Varying a minibinder against the ACB domain of bovine ACBD5

The surface this binder covers lies across two helices and their neighbouring loops in the ACB domain of bovine acyl-CoA-binding domain-containing protein 5 (ACBD5). It mixes nonpolar and charged side chains, and the 73-residue minibinder meets it with two helices of its own.

Target sequence: HETRFEAAVKVIQSLPKNGSFQPTNEMMLKFYSFYKQATEGPCKLSKPGFWDPVGRYKWDAWSSLGDMTKEEAMIAYVEEMKKILETMPM

Starting binder: SSFLSYEEQIELAKIKLPAFIGAFNLLIQYLIDDGSPFAKRIVKRFRFFKRHWIRYMINLIKRLKRKAARGNQ

All structures and shifts in binding described here are predicted, not measured. Each trial alters the incumbent, the best binder so far, and its changes are carried forward only where stated.

Trial 1 combines p.Tyr30Gly and p.Ile42Leu. On the binder's first helix, Tyr30 touches target Arg4 and hydrogen-bonds to target Lys82; on its second, Ile42 meets target Glu86. Predicted affinity is essentially unchanged. Gly30 makes no lasting contact, while Leu42 adds target Lys82, so a loss and a gain may cancel.

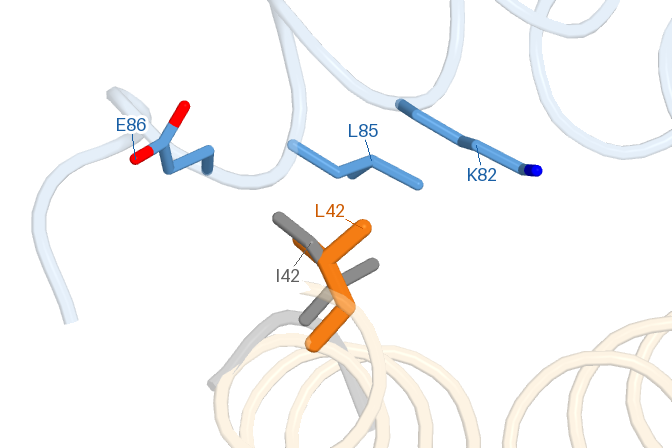
The p.Ile42Leu change beside target Lys82, Leu85 and Glu86, with the old side chain gray, the new one orange and target residues blue. The close-ups each come from a single predicted structure, whose polar contacts are dashed; a bond that most other predictions lack is treated as absent in the text.

Trial 2 makes p.Phe49Thr in the second helix, where the ring rests against target Val11, Ser14, Leu15 and Met88. Predicted affinity is far lower. The binder can no longer be placed reliably, probably because threonine is too short and polar for this greasy patch.

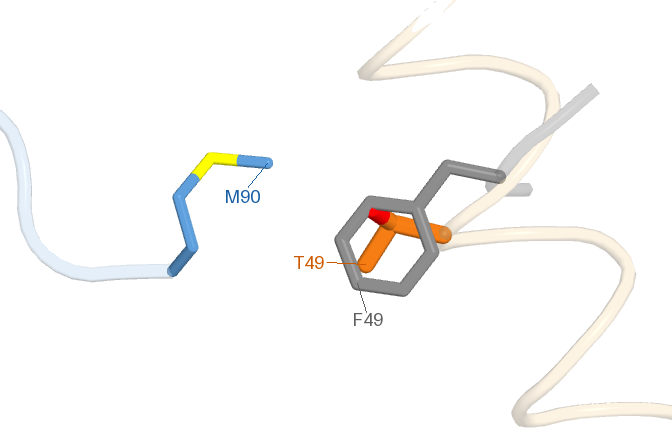
The p.Phe49Thr change, with target Met90.

Trial 3 brings p.Leu26Thr, p.Leu27Lys and p.Phe38Glu. In the first helix, Leu26 touches target Thr3 and Arg4, and Leu27 nestles among target Arg4, Ala7, Ala8, Val11 and Met81. In the second, Phe38 meets target Lys82 and Glu86. The result is much lower predicted affinity, with no dependable binding arrangement. Burying a lysine is a plausible cause, though the changes cannot be separated.

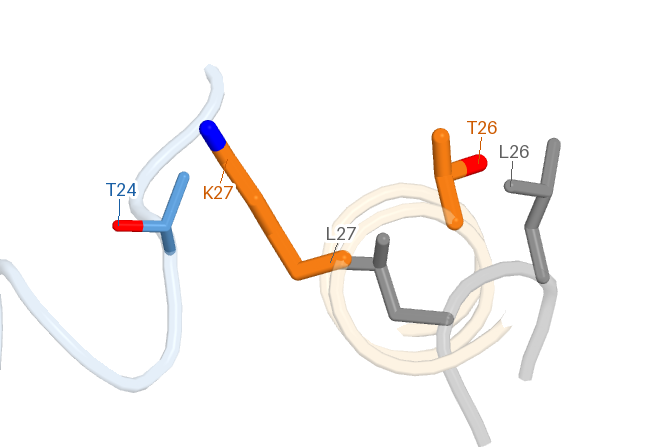
The p.Leu27Lys and p.Leu26Thr changes, with target Thr24.

Trial 4 tests p.Phe38Arg alone, replacing the ring against target Lys82 and Glu86. Predicted affinity is higher, and this becomes the incumbent. Arg38 forms salt bridges with target Glu79 and Glu86, which likely outweigh repulsion from target Lys82 nearby.

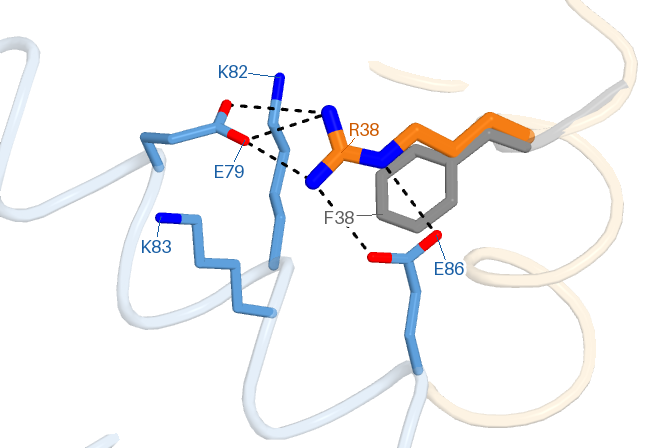
The p.Phe38Arg change among target Glu79, Lys82, Lys83 and Glu86.

Trial 5 applies p.Phe24Leu to a first-helix residue touching target Val11. Predicted affinity comes out lower. Leu24 still reaches that valine, but binder Phe46 loses it and binder Phe20 shifts toward it. The larger ring may support the surrounding packing.

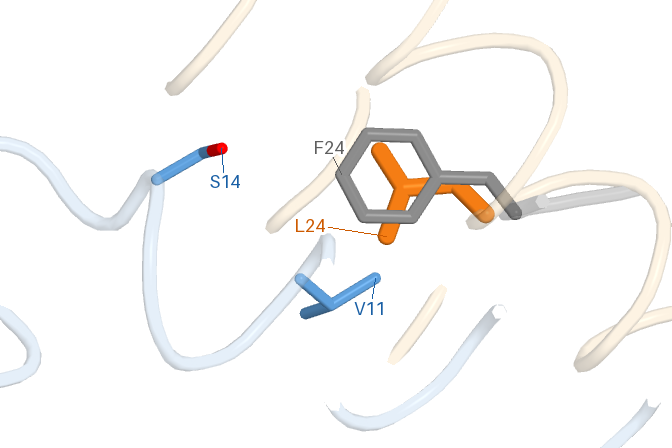
The p.Phe24Leu change near target Val11 and Ser14.

Trial 6 pairs p.Tyr30Gly with p.Phe46Ala. Tyr30 contacts target Arg4 and Lys82, while Phe46, in the second helix, covers target Val11 and Leu85. The pair gives lower predicted affinity. Gly30 only grazes target Arg4, and Ala46 scarcely reaches target Leu85. Removing both rings without compensation probably sacrifices too much packing.

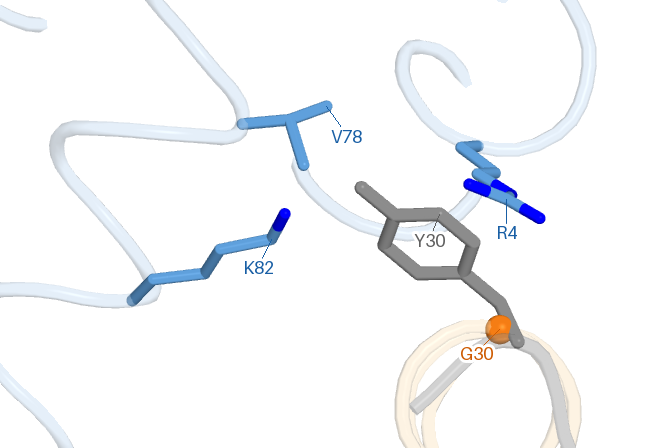
The p.Tyr30Gly change beside target Arg4, Val78 and Lys82.

Trial 7 introduces p.Arg45Tyr and p.Phe48Val in the second helix. Both old residues touch target Met90, and Arg45 hydrogen-bonds to the backbone of target Glu86 and Met88. Predicted affinity is lower. Both replacements still meet target Met90, but those hydrogen bonds disappear, as does the salt bridge from binder Arg41 to target Glu86. These polar losses are a likely explanation, although the smaller valine could contribute.

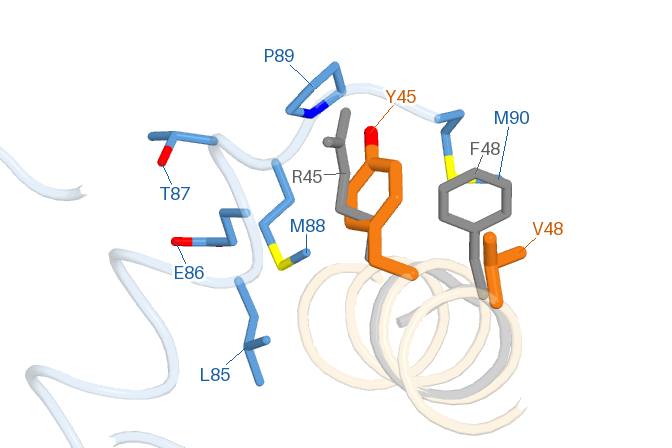
The p.Arg45Tyr and p.Phe48Val changes along target Leu85 through Met90.

Trial 8 makes p.Phe20Val and p.Phe49Met. In the incumbent, first-helix Phe20 lies against target Lys10, Gln13 and Ser14, and Phe49 against target Ser14 and Leu15. With higher predicted affinity, this variant takes over as incumbent. Val20 keeps only target Ser14, Met49 reaches target Val11, Leu15 and Phe21, and binder Trp53 gains a hydrogen bond to target Ser14. Flexible methionine may fit the nonpolar patch better, but neither change can be credited alone.

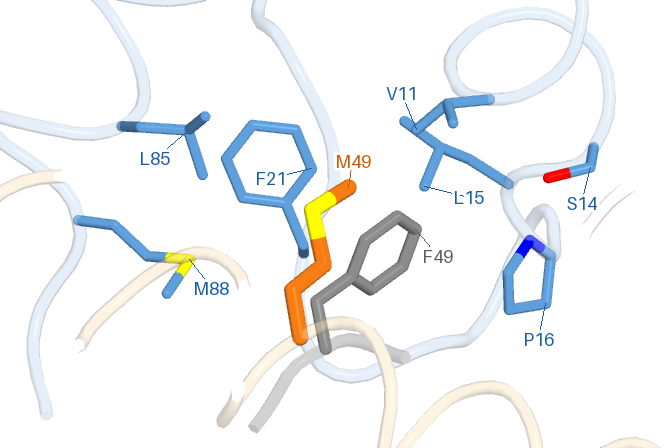
The p.Phe49Met change among target Val11, Leu15, Phe21 and Met88.

Trial 9 tries p.Leu26Gln and p.Met49Tyr. Leu26 touches target Thr3 and Arg4, and Met49 touches target Val11, Leu15 and Phe21. Predicted affinity stays about level, so the incumbent remains. Gln26 meets target Ala7, while Tyr49 contacts target Phe21 and Leu85 and hydrogen-bonds to the backbone of target Pro89. The new contacts seem to offset those lost.

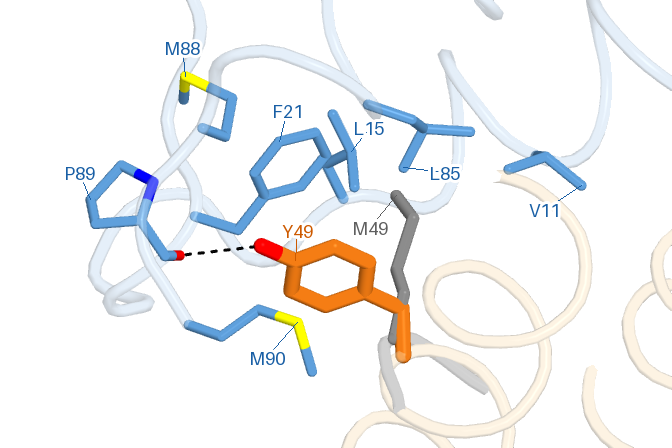
The p.Met49Tyr change near target Phe21, Leu85 and Pro89.

Trial 10 combines p.Val20His, p.Leu31Glu and p.Met49Ile. Val20 touches target Ser14, first-helix Leu31 touches target Lys82, and Met49 occupies the patch around target Leu15. Lower predicted affinity follows. Glu31 forms salt bridges with target Arg4 and Lys82, but binder Leu26 and Leu27 lose that arginine. His20 moves to target Lys10, and Ile49 sits against target Phe21, Leu85 and Met88. The added charge pairs apparently fail to repay the disturbed packing.

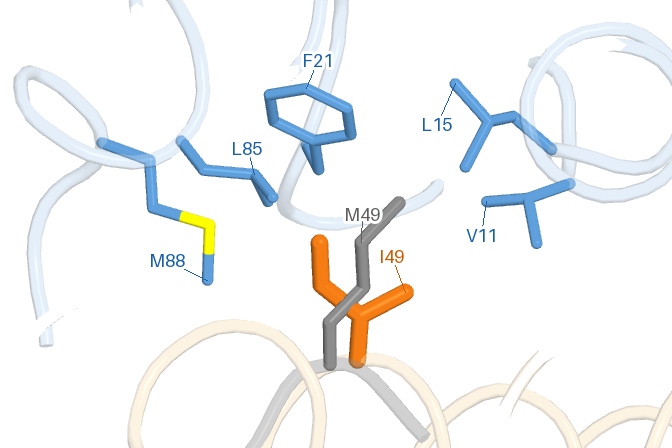
The p.Met49Ile change near target Phe21, Leu85 and Met88.

Trial 11 makes p.Tyr30Asp and p.Trp53Phe. Tyr30 spans target Arg4 and Lys82, and second-helix Trp53 hydrogen-bonds to target Ser14. Predicted affinity hardly moves, and neither change is kept. Phe53 touches the serine without hydrogen bonding, while Asp30 forms a salt bridge with target Arg4 that may compensate.

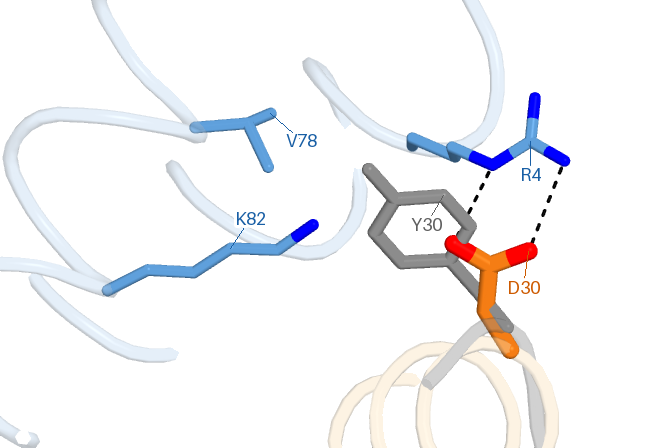
The p.Tyr30Asp change beside target Arg4, Val78 and Lys82.

Trial 12 brings p.Val20Gln, p.Tyr30Glu and p.Arg38Val. Val20 meets target Ser14, Tyr30 meets target Arg4 and Lys82, and Arg38 bridges target Glu79 and Glu86. Predicted affinity ends up far lower. Gln20 hydrogen-bonds to target Lys10 and Ser14, and Glu30 pairs with target Arg4, but Val38 cannot form salt bridges. Since an acid at binder position 30 was tolerated in trial 11, losing Arg38 is the leading suspect.

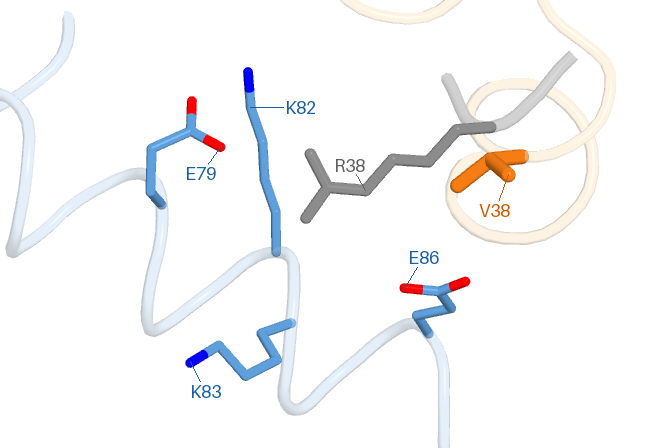
The p.Arg38Val change among target Glu79, Lys82, Lys83 and Glu86.

Trial 13 joins p.Ala19Ile, p.Ile42Leu and p.Phe46Ala. First-helix Ala19 just brushes target Lys10, Ile42 contacts target Lys82, Leu85 and Glu86, and Phe46 covers target Val11, Met81 and Leu85. Predicted affinity is slightly higher, and all three changes enter the incumbent. Ile19 settles against target Lys10, Leu42 keeps the same partners, and Ala46 retains only target Leu85. Binder Leu27 and Met49 gain nonpolar contacts, perhaps making up for the missing ring.

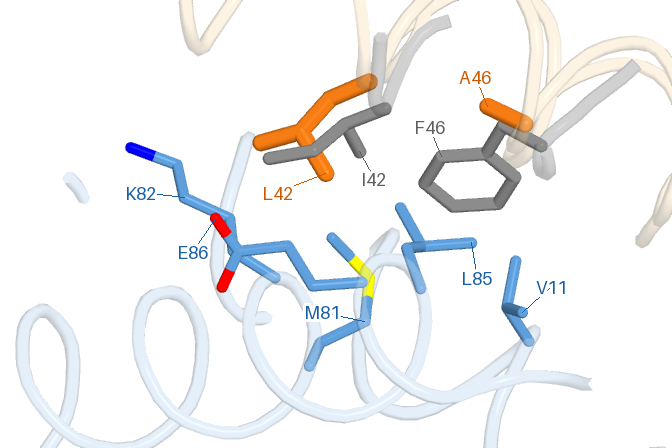
The p.Ile42Leu and p.Phe46Ala changes near target Val11, Met81, Lys82, Leu85 and Glu86.

Trial 14 pairs p.Phe24Met with p.Leu27Gln. Both old residues touch target Val11, and Leu27 also meets target Arg4, Ala7, Ala8 and Met81. The variant has much lower predicted affinity, and no trustworthy docking emerges. As in trial 3, a polar residue at binder position 27 may be responsible, though trial 5 suggests that losing Phe24 also costs something.

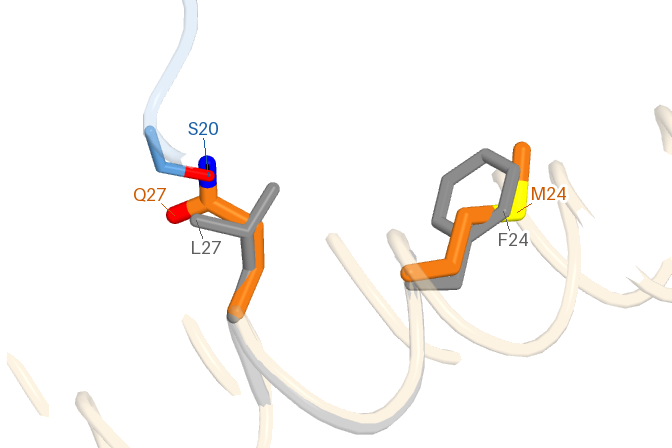
The p.Leu27Gln and p.Phe24Met changes, with target Ser20.

Trial 15 makes p.Ala23Phe, p.Met49Phe and p.Tyr56Val. First-helix Ala23 sits against target Ala7 and Lys10, Met49 against target Leu85 and Met88, and second-helix Tyr56 against target Pro16. Predicted affinity is far lower. The binder shifts: Phe23 lands near target Leu15 and Phe21, Phe49 extends to target Pro89 and Met90, and Val56 has no stable partner. A ring probably cannot fit where the alanine sat, although that change is not tested alone.

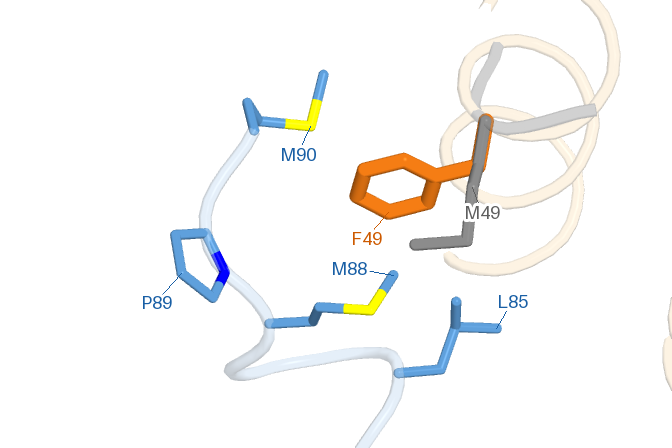
The p.Met49Phe change beside target Leu85, Met88, Pro89 and Met90.

The best design overall comes from trial 13 and carries p.Ala19Ile, p.Phe20Val, p.Phe38Arg, p.Ile42Leu, p.Phe46Ala and p.Phe49Met. Its predicted affinity is far higher than the starting binder's, and its interface is modelled with confidence.

Final binder: SSFLSYEEQIELAKIKLPIVIGAFNLLIQYLIDDGSPRAKRLVKRARFMKRHWIRYMINLIKRLKRKAARGNQ

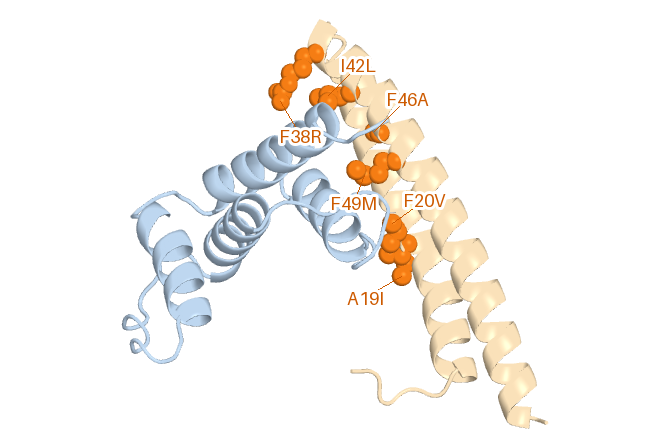
The final complex, with the target pale blue, the binder pale orange and side chains that differ from the start as orange spheres.

Against this target, the predictions favor a nonpolar centre: binder Phe24 and Leu27 over target Val11, a small Ala23 beside them, and a sizeable, mostly nonpolar residue such as methionine at binder position 49. At the edge they favor binder Arg38 facing target Glu79 and Glu86, and binder Arg45 bonding to the target backbone around Met88. Single changes support the preferences at binder positions 24, 38 and 49; the others are inferred from combinations. Binder positions 26, 30, 46 and 53 can vary in some settings. The predictions argue against polar residues at binder position 27, threonine at 49, bulk at 23, giving up either of those arginines, and stripping the rings from 30 and 46 together.